The target is a PPM-type phosphatase domain-containing protein from Eubacteriales: MLSAFRTDVGKVRANNQDAPIVSEKLRLYGVADGMGGHKGGEVASTSARDDLLRELEGKTPSVAALSGAIEEVNRQIYHQQEHDDALTGMGTTLSVLWMSDNFVYIGHVGDSRVYLLRDGEFRQMTLDHSLVEQLVREGVLTEEEAQNHPMRNIITRAIGTDESVEVDVAVEERRKGDLWLACSDGLHGLVDDRQMRDALRQYAPEKAADVLLKAALDAGGRDNVTLVIVHDGEEPA

The starting design is an 81-residue minibinder: HHIIVRKKQAKGLLETALKIYKRIEEVKEENPGDDDKEKFRKEITKIVKEYILEFHKKNGVDNYEEILESVIQLFPYKYLQ

The site is made mostly of target loops and helices. It includes the loop from His149 to Ala158, a helical surface around Leu131 and Leu135, and acidic residues such as Asp111 and Asp162. All structures and binding changes here are computational predictions, not measurements. Each variant is built on the best design so far, the incumbent, and compared with it.

## Variant 1

What do I3V, in the binder's N-terminal loop, and N59Q, in its second helix, do together?

Result: The modelled interface deteriorates. One side chain loses a carbon and the other gains one, but neither design can be placed reliably on the target, so contacts offer no explanation.

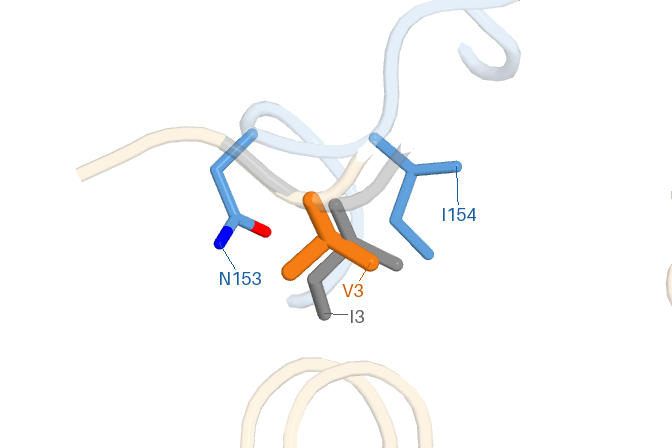
I3V near target Asn153 and Ile154, with the old side chain gray, the new one orange and target residues blue. In every panel, a dashed line is a polar contact in that particular model; the description keeps to bonds found in a majority of the models.

## Variant 2

How does I3R fare, trading a branched hydrocarbon for a long, positive side chain?

Result: Again the modelled interface deteriorates, with no dependable binding geometry to show why. The starting design remains the incumbent.

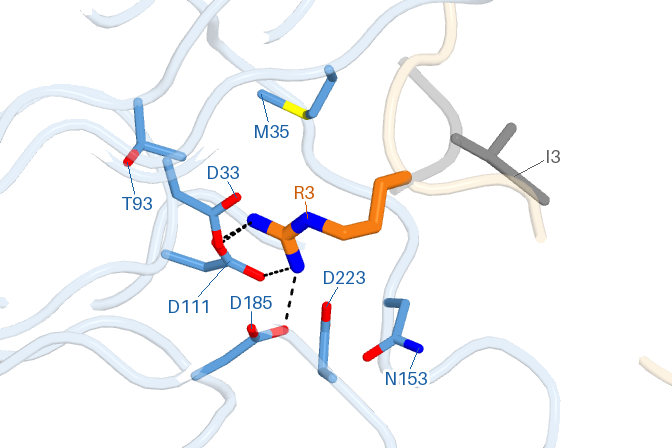
I3R with target residues including Asp33, Asp111, Asp185 and Asp223.

## Variant 3

What happens with K7Q in the first helix and K78Y in the third?

Result: The modelled interface improves, and both edits carry forward. A definite binding geometry now emerges. Binder Gln7 rests against target Arg157 and Val165 and hydrogen-bonds to the backbones of Ser164 and Glu166, while its own backbone bonds to Asp162. Binder Tyr78 lies against target His149 and Pro150. Either edit, or both, could be responsible.

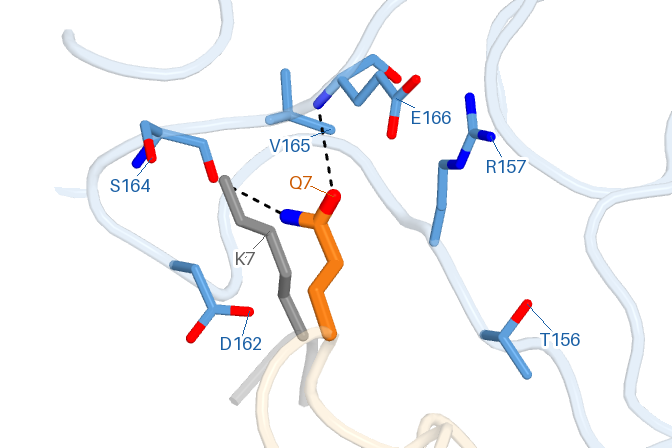
K7Q with target Arg157, Asp162 and Ser164 through Glu166.

## Variant 4

What comes of pairing I3Y with Y78R?

Result: The modelled interface deteriorates sharply, and the binder's placement becomes uncertain. The incumbent's Ile3 makes backbone-to-backbone hydrogen bonds with target Asn153 and Ile155 and touches Ile154. A bulky tyrosine might disturb that strand-like pairing, while arginine removes the ring lying against target His149 and Pro150.

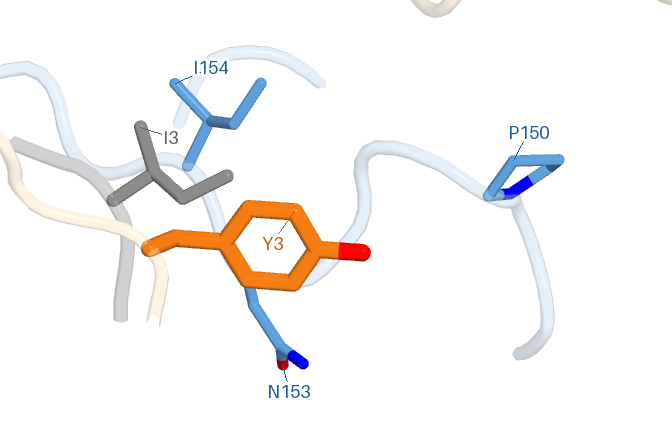
I3Y beside target Pro150, Asn153 and Ile154.

## Variant 5

How about R6K in the N-terminal loop, with A10Y in the first helix?

Result: Together they make the modelled interface deteriorate, leaving no reliable geometry. The incumbent's Arg6 forms a salt bridge with target Asp162 and hydrogen-bonds to the backbone of Thr161, while its Ala10 sits against target Thr156. Lysine offers fewer hydrogen-bonding options, and tyrosine may not fit where a methyl group did.

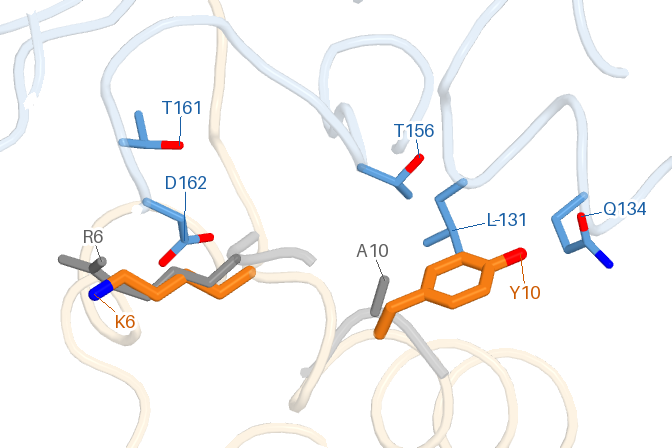
A10Y and R6K with target Leu131, Gln134, Thr156, Thr161 and Asp162.

## Variant 6

What is the effect of Q7N, which keeps the amide on a shorter side chain?

Result: The modelled interface deteriorates. Binder Asn7 hydrogen-bonds to target Asp162 but loses glutamine's contacts with Arg157 and Ser164 through Glu166, suggesting that reach matters. New contacts from binder Ala17 to target Met151 and binder Leu18 to target Val140 do not compensate.

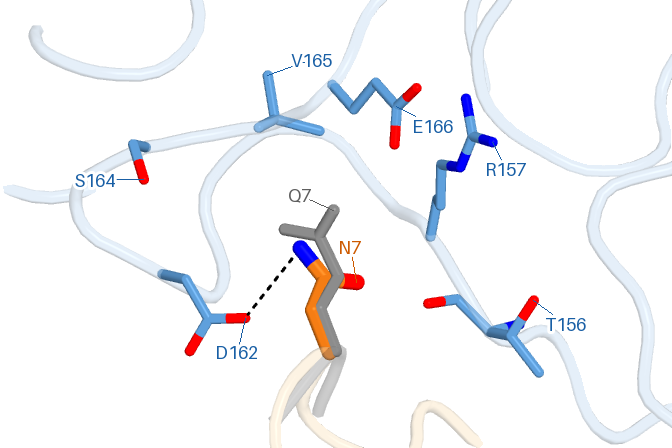
Q7N with target Arg157, Asp162 and Ser164 through Glu166.

## Variant 7

Where do two first-helix edits, L14M and Y21P, lead?

Result: The modelled interface deteriorates, and no clear placement remains. The incumbent's Leu14 nestles among target Leu131, Gln134, Leu135 and Glu138, and its Tyr21 touches target Val140 and hydrogen-bonds to His149. Proline lacks that hydroxyl and can distort a helix, though the more flexible methionine may also contribute.

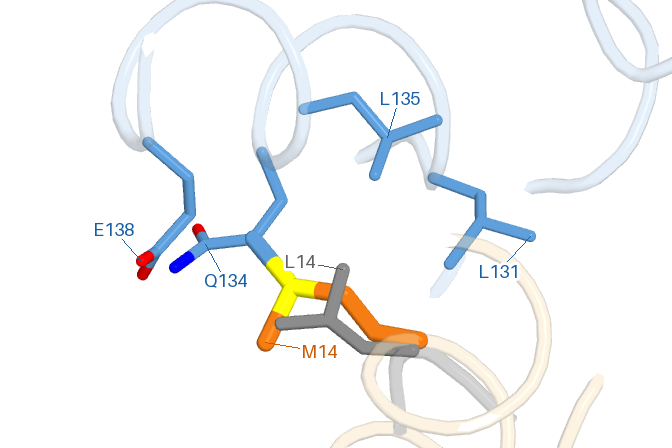
L14M among target Leu131, Gln134, Leu135 and Glu138.

## Variant 8

What does an aromatic ring do at binder position 7, through Q7F?

Result: The modelled interface deteriorates badly, with no trustworthy geometry. Phenylalanine cannot reproduce glutamine's side-chain hydrogen bonds to the target backbone and may crowd the loop. Taken with lysine and asparagine, this suggests a preference for a long, neutral, polar side chain.

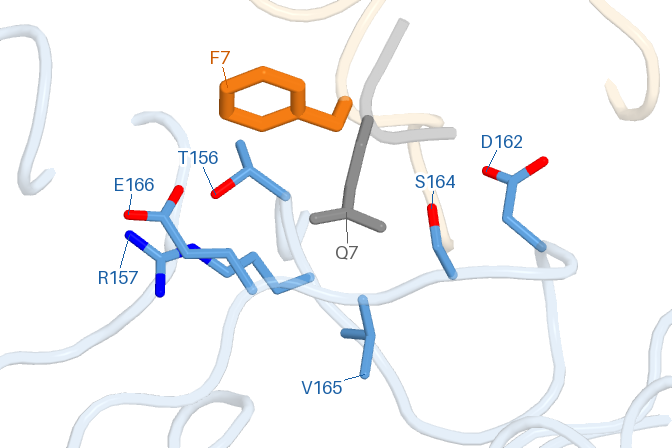
Q7F with target Arg157, Asp162 and Ser164 through Glu166.

## Variant 9

What if R6K is paired with H1E?

Result: The modelled interface is essentially unchanged, and the incumbent stays. Binder Glu1 keeps a backbone hydrogen bond to target Asn153, loses one to Asp223 and gains a salt bridge with Arg13. Binder Lys6 only grazes the target, giving up arginine's salt bridge and hydrogen bond, while binder Leu18 picks up target Val140. Gains and losses may cancel.

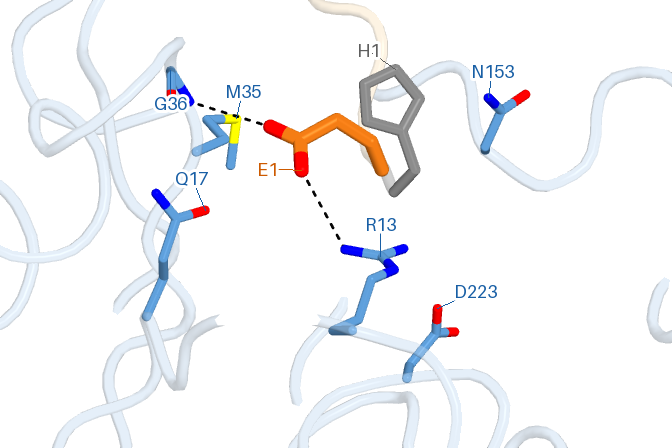
H1E with target residues including Arg13, Asn153 and Asp223.

## Variant 10

How does the third helix respond to F75L and Y77W?

Result: With this pair the modelled interface improves, giving a new incumbent. Binder position 75 loses its contacts with target Pro150 and Met151. Binder Trp77, however, settles against target Glu145, His149 and Pro150, whereas tyrosine had no lasting contact. The larger ring plausibly outweighs the loss, although neither edit is tested alone.

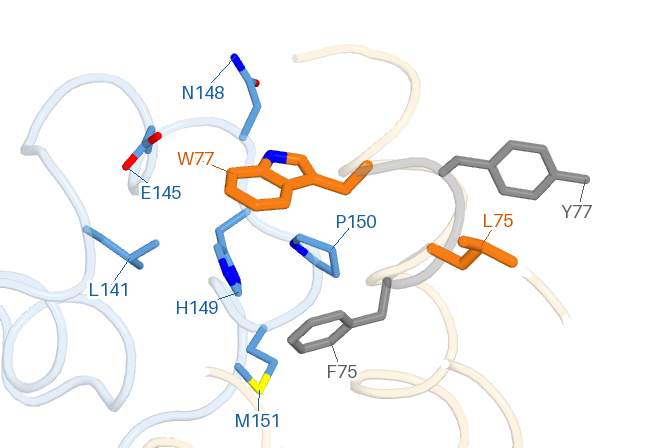
F75L and Y77W with target residues including Glu145, His149, Pro150 and Met151.

## Variant 11

What happens when I4D puts a negative charge in the N-terminal loop?

Result: The modelled interface deteriorates steeply, and the binder has no assured position. The incumbent's Ile4 fits among target Met35, Ile155, Ala158 and Thr161. Burying a carboxylate in this largely nonpolar patch would probably strip away its water with little in return.

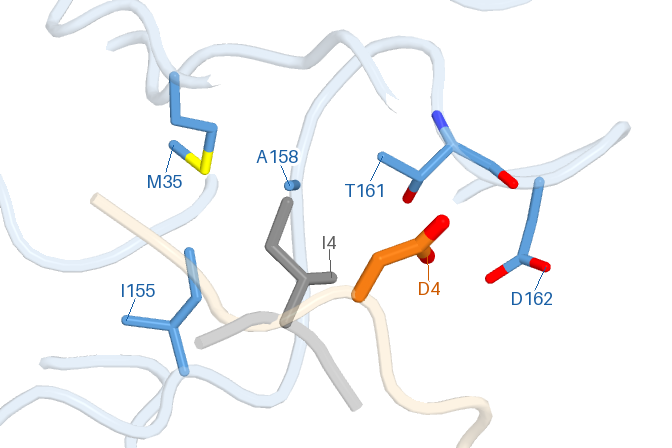
I4D, superimposed on the earlier design's pose, with target Met35, Ile155, Ala158, Thr161 and Asp162.

## Variant 12

What about two hydrophobic edits, H2L in the loop and S70I in the third helix?

Result: There is a large deterioration in the modelled interface, and placement is unresolved. The incumbent's His2 lies against target Asp33, Met35, Asp111 and Ile155, making a hydrogen bond to Asp111 that leucine's side chain cannot. Binder Ser70 only brushes target Pro150, Met151 and Ile154. Losing histidine seems the likelier cause, but isoleucine could also crowd the interface.

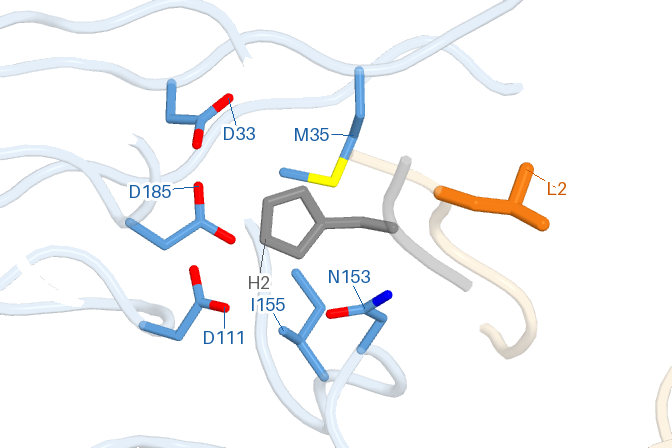
H2L with target residues including Asp33, Met35, Asp111 and Ile155.

## Variant 13

How do Q7P and W77Y fare together?

Result: The modelled interface deteriorates severely, with no convincing geometry. Proline removes the amide that reaches the backbone of target Glu166, and it has no backbone NH to offer Asp162. Tyrosine shrinks the ring facing target Glu145, His149 and Pro150. Both losses may matter.

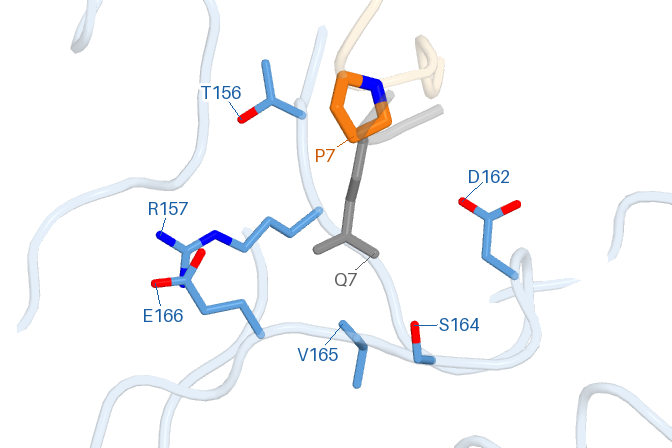
Q7P with target Arg157, Asp162 and Ser164 through Glu166.

## Variant 14

What does V71F do by enlarging a third-helix side chain?

Result: The modelled interface improves greatly, and the edit is kept. Binder Val71 touches only target Met151, whereas Phe71 reaches Leu131 as well. Binder Ser70 also settles against Met151. The ring appears to fill hydrophobic space between the target's helix and loop.

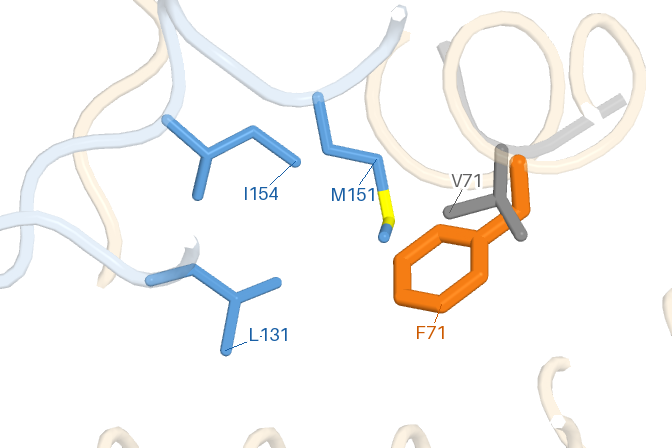
V71F with target Leu131, Met151 and Ile154.

## Variant 15

What follows from L75F and Y78K, which restore two starting residues?

Result: The modelled interface deteriorates markedly. Neither position has a persistent target contact in the incumbent, and Phe75 gains none. Binder Lys78 forms a salt bridge with target Glu145, touches Leu141 and hydrogen-bonds to the Val140 backbone, while binder Leu74 meets target His149. However, binder Leu13 and Ala17 lose target Leu131, and binder Gln73 loses target Pro150. The new contacts may come at the price of shifting the helices off better packing.

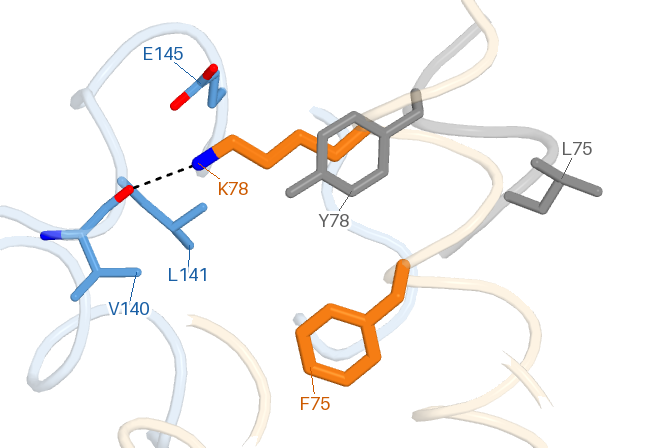
Y78K and L75F with target Val140, Leu141 and Glu145.

## What this target wants

The best design is variant 14, whose modelled interface improves greatly on the start. It carries K7Q, V71F, F75L, Y77W and K78Y: HHIIVRQKQAKGLLETALKIYKRIEEVKEENPGDDDKEKFRKEITKIVKEYILEFHKKNGVDNYEEILESFIQLLPWYYLQ

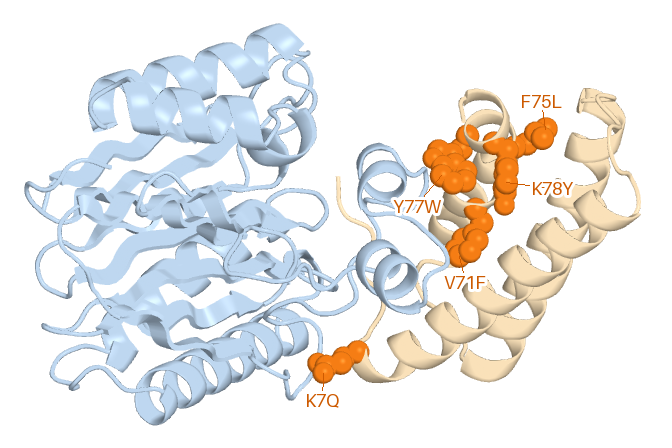
The final complex, with the target pale blue, the binder pale orange and side chains that differ from the start as orange spheres.

The predictions favor an extended N-terminal segment in which binder Ile3 and Val5 pair with the target backbone around Ile155. Along it, they favor hydrogen-bonding His2 beside target Asp111 and Asp185, hydrophobic Ile4 near target Met35, and positive Arg6 facing target Asp162. At binder position 7, glutamine seems to offer the best mix of reach and polarity.

On the binder's helices, the preference is mostly for nonpolar packing. Leu13, Leu14, Ala17 and Phe71 gather around target Leu131, with the ring at 71 giving the clearest single gain. Small Ala10 meets target Thr156, while aromatic Tyr21 and Trp77 cover the target surface around Leu141 and His149.

The predictions argue against aspartate at position 4 and a shorter or aromatic side chain at 7. Less certainly, because those edits come in pairs, they also discourage proline in the first helix, bulk at position 10, and new salt bridges that cost packing around target Leu131.